# Designing a nanobody against a DUF4258 protein

How do you grip a surface where charged and greasy side chains lie together, beside a loop of exposed backbone? Covering polar groups costs them their water, so a binder must offer something in return. That is the problem posed by this DUF4258 domain-containing protein from Acetobacteraceae. Every structure and binding verdict here is predicted, not measured.

Target: MPHDAERRRLQNAITQGARIVWTAHAKERSQERHISKLIAERVLRRGNIDQIEAPLNGDEAWRVVGTDNDGRRIGVVVTLKDDVCIIRIITVMALR

Starting nanobody: QVQLQESGGGLVQAGGSLRLSCAASAALSRFDLVGWYRQAPGKERAAAAAAFSDGVTAAADSVKGRFTISRDNAKNTVYLQMNSLKPEDTAVYYCAAELDGSIGYDYWGQGTQVTVSS

The predicted pose of the binder on its target:
């Protein structure tokens, strides 16, 4: 699978008990797009990474993809703050 | 453009305390994350503590129980209270912030030196 190294880093953080923190932007998108926190966090734990954005001065952002209970494709964009053991959910989206 | 300015660094004896301040040129409500990073000589810069807009705070294991981060939104200022300081806490401390809804661009201060003598 593409981005296996990044998927492993994410899984290691989850196993070590990283807290999942939602940005205000992600909470707004969750409400607008009818993607519950439970579904988004399940996609985070079980999905594959299909996109990486690597900015000059920040952490990489990873898009984790999976499906909801109705088969709708969902993307969850996260950054990982290893030093303080935090996974930040930046946004969520429905995919085609 | 957001500017961050640190203050409060200096020389302190082991066991002592310091409070660092970071003044922001924009409302703190614009940031989802504000935090303190540090870089000791010969080491990579690492997060010491972070505060998120929802009230969650986090700290690196090496400083848990000793360092406390807080925000004063009315003053647009972030604080790091550092207690029980050890020589290994000697580093340049940087304030950093990320805008809500943004990826890729963190804002950074110029840094303030903290030196802990034995």
């Amino acid at each position: 699978m593409p981005h296996d190294a990044e998927r492993r880093r994410l899984q290691n953080a989850i196993t070590q008990g990283a807290r999942i923190v939602w940005t205000a932007h992600a909470k707004e998108r969750s409400q607008e797009r009818h993607i519950s926190k439970l579904i988004a966090e399940r996609v985070l734990r079980r999905g594959n990474i299909d996109q990486i954005e690597a900015p000059l001065n920040g952490d990489e952002a990873w898009r984790v993809v999976g499906t909801d209970n109705d088969g709708r494709r969902i993307g969850v964009v996260v950054t990982l703050k290893d030093d303080v053991c935090i996974i930040r959910i930046i946004t969520v989206m429905a995919l085609r | 453009q957001v500017q961050l300015q640190e203050s409060g660094g200096g020389l302190v004896q082991a066991g002592g305390s310091l409070r660092l301040s970071c003044a922001a040129s924009a409302a703190l409500s614009r940031f989802d994350l504000v935090g303190w990073y540090r870089q000791a000589p010969g080491k990579e810069r690492a997060a010491a503590a972070a505060a998120f807009s929802d009230g969650v705070t986090a700290a690196a294991d090496s400083v848990k129980g000793r360092f406390t981060i807080s925000r004063d939104n009315a003053k647009n200022t972030v604080y790091l209270q550092m207690n029980s300081l050890k020589p290994e806490d000697t580093a340049v401390y940087y304030c950093a912030a990320e805008l809500d809804g943004s990826i890729g661009y963190d804002y950074w201060g110029q840094g303030t030196q903290v030196t802990v003598s034995s």

Numbering runs sequentially along each chain, not by an antibody scheme. Initially, the binder's Asp32 and Glu98 pair with target Arg88, its Phe52 covers target Val21 and Ile86, and its CDR3 reaches the target loop around Gly58. Each design mutates the working design, the best nanobody so far, and is compared with it.

## Tyr105His

Problem: Good or bad for binding: Tyr105His in CDR3?

Solution: Good, by prediction, and we keep it. Both rings only graze target Asn57, so the contacts don't explain the gain.

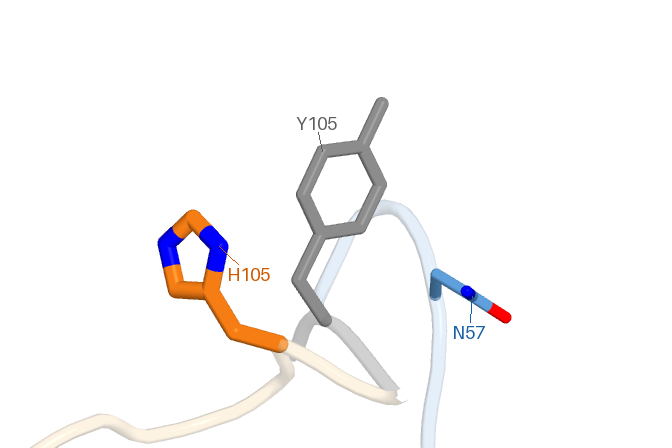
Tyr105His beside target Asn57, with the old side chain gray, the new one orange and target residues blue. Each close-up shows one of several predicted models, with close polar atoms joined by dashes; the text goes by what most predictions agree on, which may be fewer bonds.

## Leu33Asn/Tyr107Lys

Problem: How would Leu33Asn/Tyr107Lys change the interaction with the target?

Solution: It likely wouldn't. In CDR1, Leu33 rests on target Arg88, whereas Asn33 just brushes it and Lys81. Position 107 makes no lasting contact either way. We keep neither mutation.

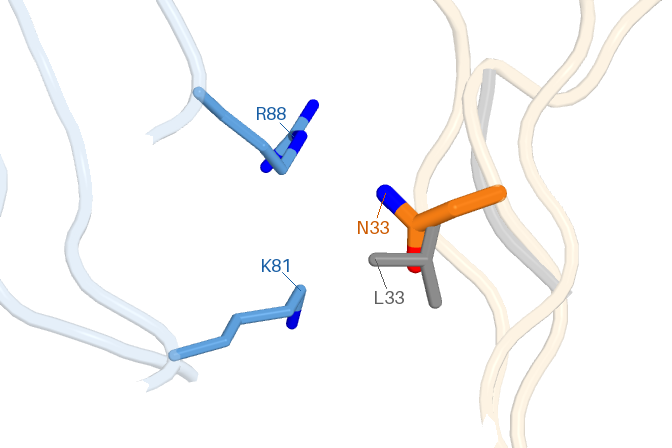
Leu33Asn with target Lys81 and Arg88.

## Ala58Gly/Asp106Tyr

Problem: What is your best estimate: does Ala58Gly/Asp106Tyr strengthen, weaken or preserve binding?

Solution: Weakens, by this estimate. In CDR2, glycine gives up alanine's packing against target Val84 and Ile86. Tyr106 adds hydrogen bonds to target Asp59 and Lys81, while binder Glu98 loses its salt bridge to that lysine. Either mutation could be responsible.

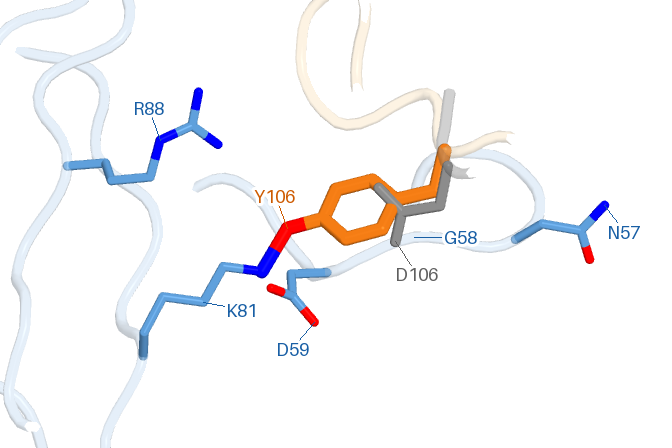
Asp106Tyr with target Asn57, Gly58, Asp59, Lys81 and Arg88.

## Ala58Tyr

Problem: Is binding better after Ala58Tyr, or not?

Solution: Not. It's predicted to be far worse, with no reliable placement of the binder. Alanine's methyl fits against target Val84 and Ile86, probably leaving no room for a ring.

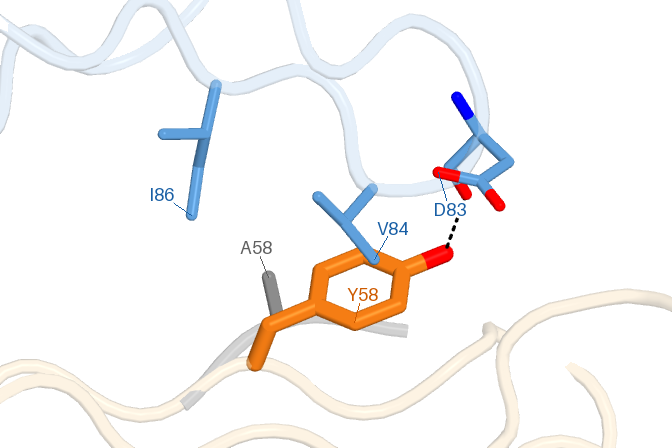
Ala58Tyr with target Asp83, Val84 and Ile86.

## Asp106Glu

Problem: What does Asp106Glu do to affinity?

Solution: It leaves predicted affinity about unchanged, so Asp106 stays, lying against target Asn57 and Gly58. The longer glutamate forms a salt bridge with target Lys81 and approaches the like-charged Asp59, while binder Glu98 loses both interactions. Apparently one acid simply stands in for another.

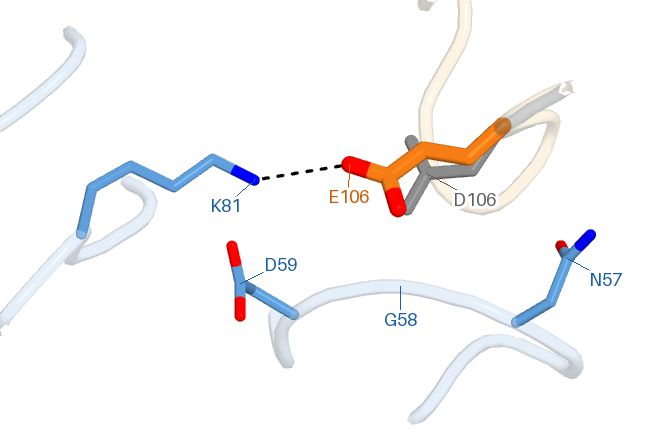
Asp106Glu with target Asn57, Gly58, Asp59 and Lys81.

## Asp54Ile/Ile103Val

Problem: Is Asp54Ile/Ile103Val good or bad for binding?

Solution: Bad, the prediction says. In CDR2, Ile54 settles against target Val21, which the aspartate only skimmed. In CDR3, Val103 retains isoleucine's contacts with target Ala61 and Ile90. Valine may fill that space less well, but the contacts reveal no clear culprit.

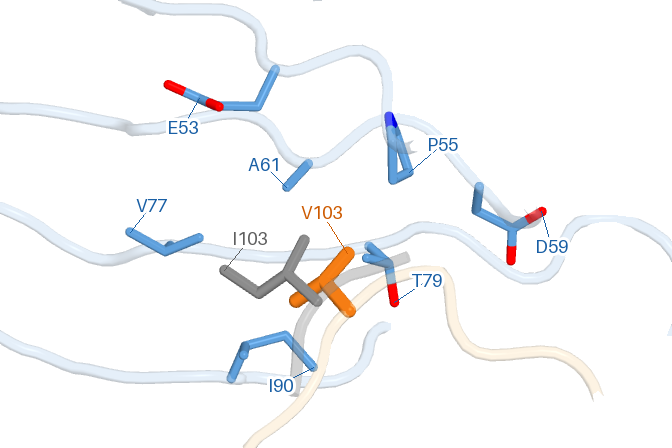
Ile103Val among target residues including Ala61, Thr79 and Ile90.

## Leu33Val/Gly104Asn

Problem: How would Leu33Val/Gly104Asn change the interaction?

Solution: It is expected to strengthen it, and both join the working design. Val33 reaches target Lys81 as well as Arg88. Gly104 bonded backbone to backbone with target Asn57; Asn104 hydrogen-bonds to the backbone of both Leu56 and Asn57. Binder Ile103 also gains contact with target Glu53 and Thr79, and a backbone bond to Asp59. CDR3 seems better seated, though the credit cannot be divided.

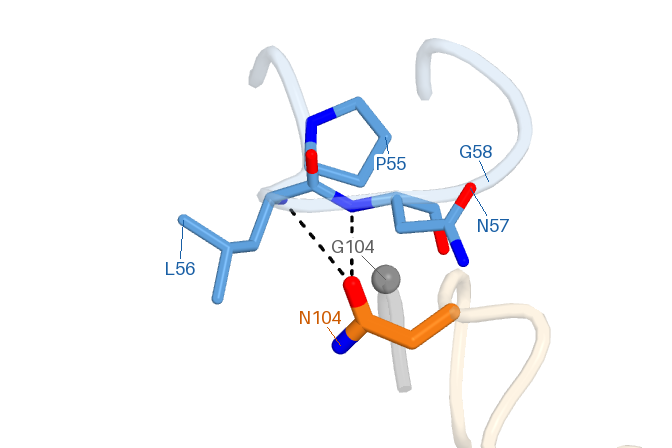
Gly104Asn with target Pro55, Leu56, Asn57 and Gly58.

## His105Leu

Problem: Would you estimate that His105Leu strengthens, weakens or preserves binding?

Solution: Weakens, by this estimate. Leucine keeps the backbone bond to target Asn57 but loses histidine's contact with Gly58, and binder Ile103 loses its bond to target Asp59. A flat, polar ring may suit this loop better than a branched hydrocarbon.

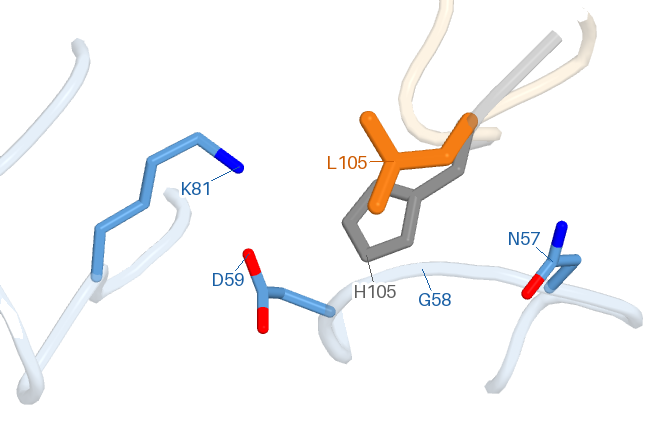
His105Leu with target Asn57, Gly58, Asp59 and Lys81.

## Gly101Arg

Problem: Does Gly101Arg improve binding, or not?

Solution: Not. The prediction is far worse, and the complex becomes uncertain. This CDR3 glycine sits lightly against target Thr23, His25 and Ile90. Arginine may be too bulky, or the turn may need glycine's flexibility.

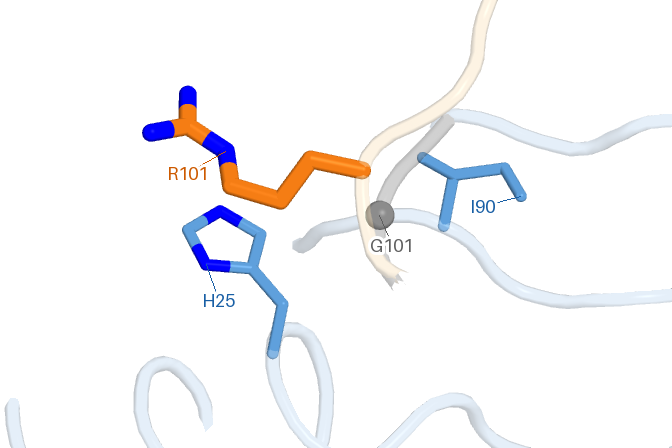
Gly101Arg with target His25 and Ile90.

## Thr57Ile/Asn104Gly

Problem: Tell me what Thr57Ile/Asn104Gly does to affinity.

Solution: It lowers predicted affinity. Binder position 57 just skims target Arg19 either way. Gly104 forfeits asparagine's bonds to the target loop, and binder Ile103 loses its added contacts, although binder Tyr37 gains a hydrogen bond to target Lys81. Suspicion falls on position 104, without proof.

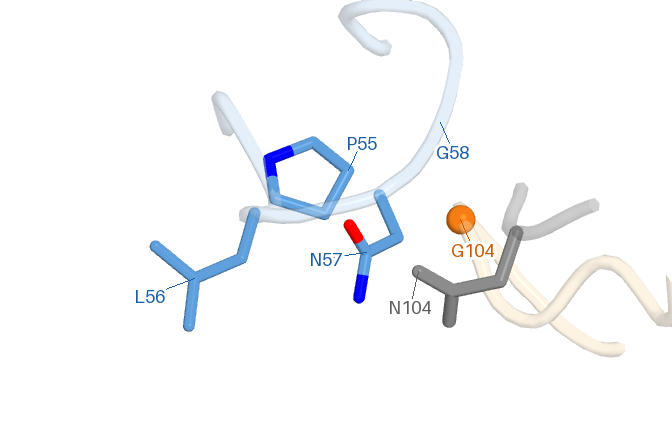
Asn104Gly with target Pro55, Leu56, Asn57 and Gly58.

## Asp32Gln/Phe52Gln

Problem: Good or bad for binding: Asp32Gln/Phe52Gln?

Solution: Very bad, by prediction, with no trustworthy binding arrangement. The mutations remove both the charge that pairs with target Arg88 and the ring covering Val21, Lys81 and Ile86. Glutamine is presumably a poor substitute for one or both.

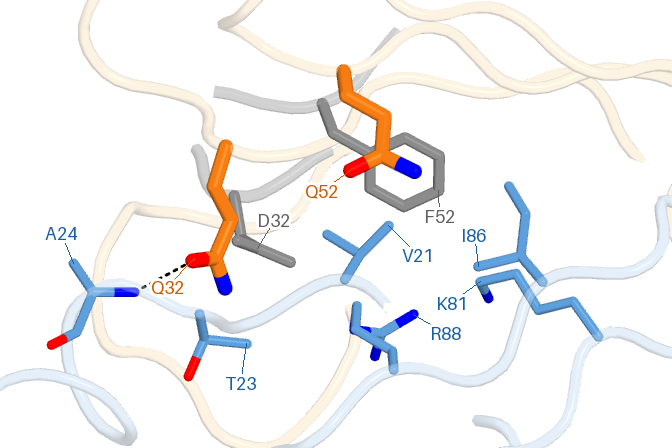
Asp32Gln/Phe52Gln with target Val21, Thr23, Lys81, Ile86 and Arg88.

## Val33Asp/Phe52Asp

Problem: How would Val33Asp/Phe52Asp change the interaction?

Solution: It is predicted to weaken it greatly, leaving the binder's position unresolved. Acids near target Lys81 and Arg88 sound attractive, but Val33 and Phe52 supply nonpolar packing there. Burying carboxylates beside target Val21 and Ile86 likely costs too much.

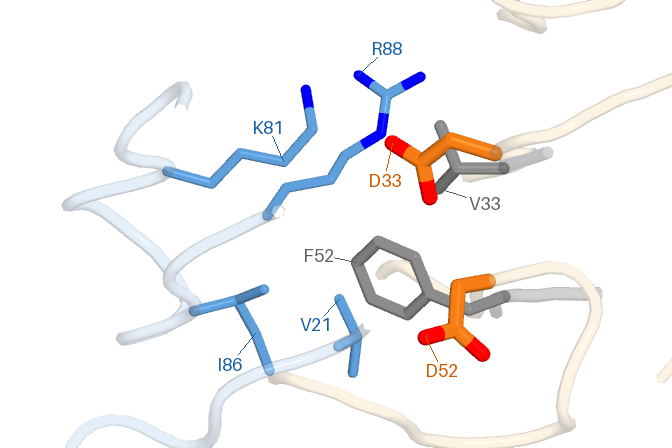
Val33Asp/Phe52Asp laid onto the earlier design's pose, with target Val21, Lys81, Ile86 and Arg88.

## Ser102Gly/Ile103Pro

Problem: By your estimate, does Ser102Gly/Ile103Pro strengthen, weaken or preserve binding?

Solution: Weakens greatly, by this estimate. Gly102 loses serine's backbone bond to target Arg88. Proline, which has no backbone NH to donate, loses the bond to target Asp59 and, of isoleucine's packing partners, keeps only Ala61. Binder residues 100, 104 and 105 also shed hydrogen bonds, suggesting that CDR3 shifts.

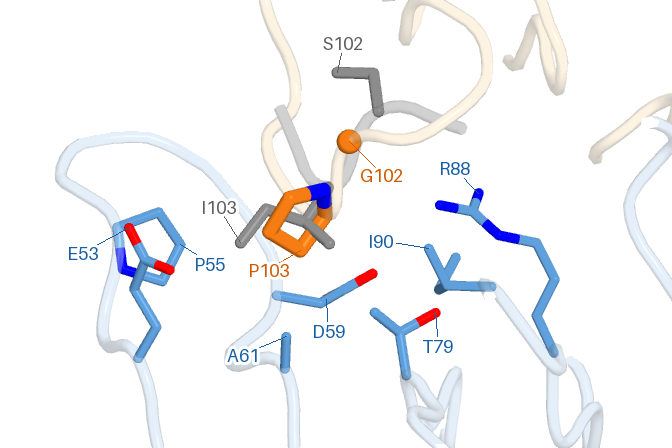
Ser102Gly/Ile103Pro with target residues including Asp59, Ala61, Arg88 and Ile90.

## Phe52Val/Asn104Gly

Problem: Is binding better after Phe52Val/Asn104Gly?

Solution: No, it's predicted to be worse. Valine keeps phenylalanine's contact with target Val21 but misses Lys81 and Ile86, while Gly104 again only brushes the target loop. Both losses could contribute.

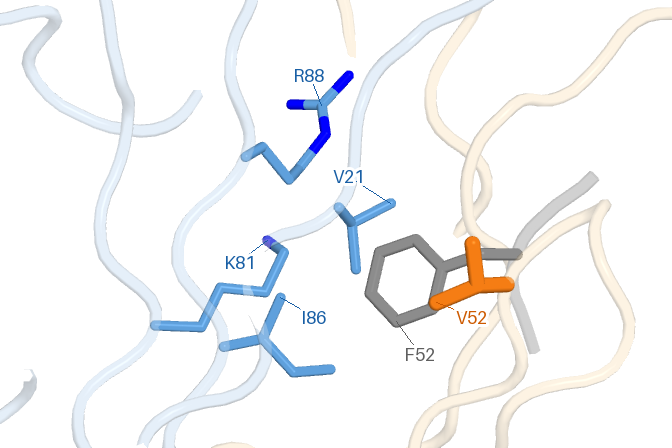
Phe52Val with target Val21, Lys81, Ile86 and Arg88.

## Glu98Gln/His105Tyr

Problem: What does Glu98Gln/His105Tyr do to affinity?

Solution: It raises predicted affinity greatly, and both enter the working design. In CDR3, Glu98 forms salt bridges with target Lys81 and Arg88 but sits near the like-charged Asp59. Neutral Gln98 hydrogen-bonds to Lys81 without that repulsion. Tyr105 keeps histidine's contacts, leans on target Asn57 and hydrogen-bonds to Asp59. Tyrosine fared worse than histidine earlier, so its value may depend on its new neighbours; neither mutation is isolated here.

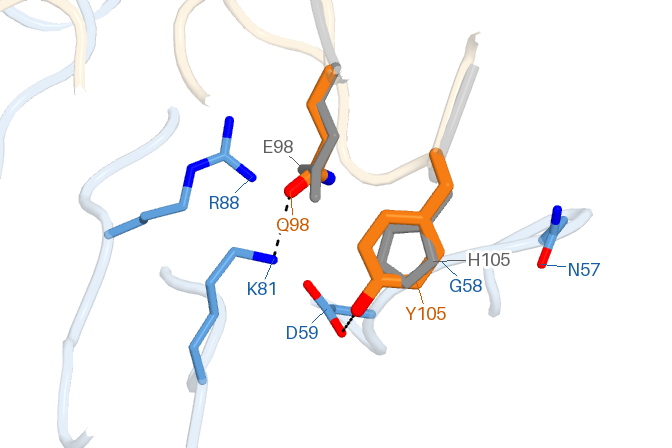
Glu98Gln/His105Tyr with target Asn57, Gly58, Asp59, Lys81 and Arg88.

## Gln98Gly/Asn104Gly

Problem: Is Gln98Gly/Asn104Gly good or bad for binding?

Solution: Very bad, by prediction; no dependable complex emerges. Gone are the amides that bond to target Lys81 and the backbone of Leu56 and Asn57. The glycines may also make CDR3 too floppy.

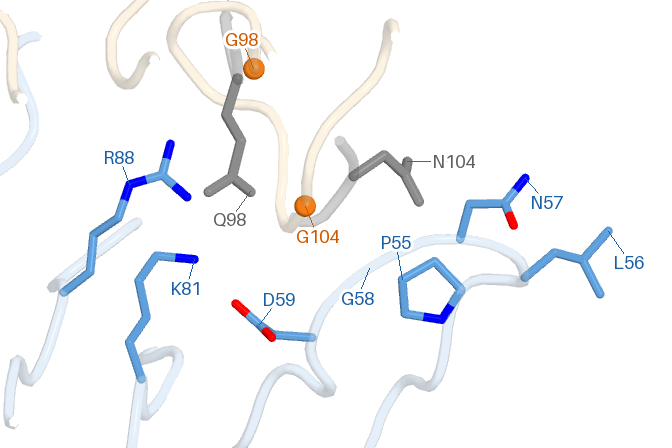
Gln98Gly/Asn104Gly with target residues including Leu56, Asn57, Asp59 and Lys81.

## Ala59Lys

Problem: How would Ala59Lys in CDR2 change the interaction?

Solution: It likely wouldn't, so alanine stays. Both residues only graze target Asp83 and Val84. Some contacts shift elsewhere, including the loss of binder Asn104's bonds to the loop, at no clear predicted cost.

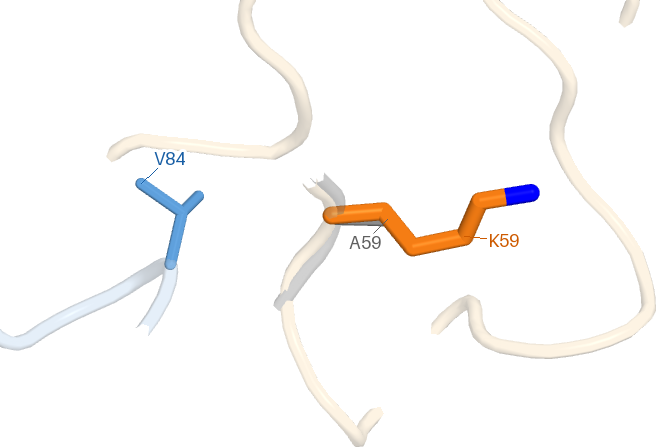
Ala59Lys beside target Val84.

## What the target wants

The best design carries Leu33Val/Glu98Gln/Gly104Asn, with position 105 back at tyrosine. Its interface is confidently modelled, and it is predicted to bind far better than the start.

Final nanobody: QVQLQESGGGLVQAGGSLRLSCAASAALSRFDVVGWYRQAPGKERAAAAAAFSDGVTAAADSVKGRFTISRDNAKNTVYLQMNSLKPEDTAVYYCAAQLDGSINYDYWGQGTQVTVSS

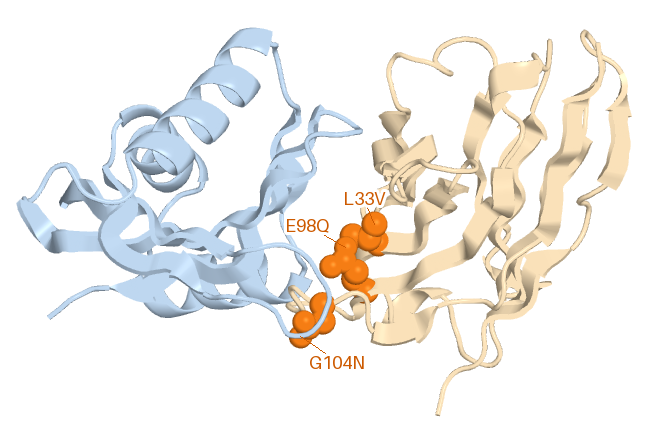
The final complex, with the target pale blue, the binder pale orange and side chains that differ from the start as orange spheres.

Many mutations came in pairs, so single assignments are inferences. Against the target's strands, the predictions favor nonpolar packing from the binder: aromatic Phe52 over Val21 and Ile86, little Ala58 against Val84, Val33 against Lys81 and Arg88, and Ile103 against Ala61, Thr79 and Ile90. They retain binder Asp32 opposite target Arg88, and binder Asp100 bonded to the backbone of target Ala24 and His25.

Around the target's Leu56–Asp59 loop and Lys81, they favor neutral hydrogen-bonding side chains: amides at binder positions 98 and 104, and a polar ring at 105. They disfavor bulk at binder positions 58 and 101, small or polar replacements for Phe52, proline at 103, and stripping CDR3's contacting side chains down to glycine.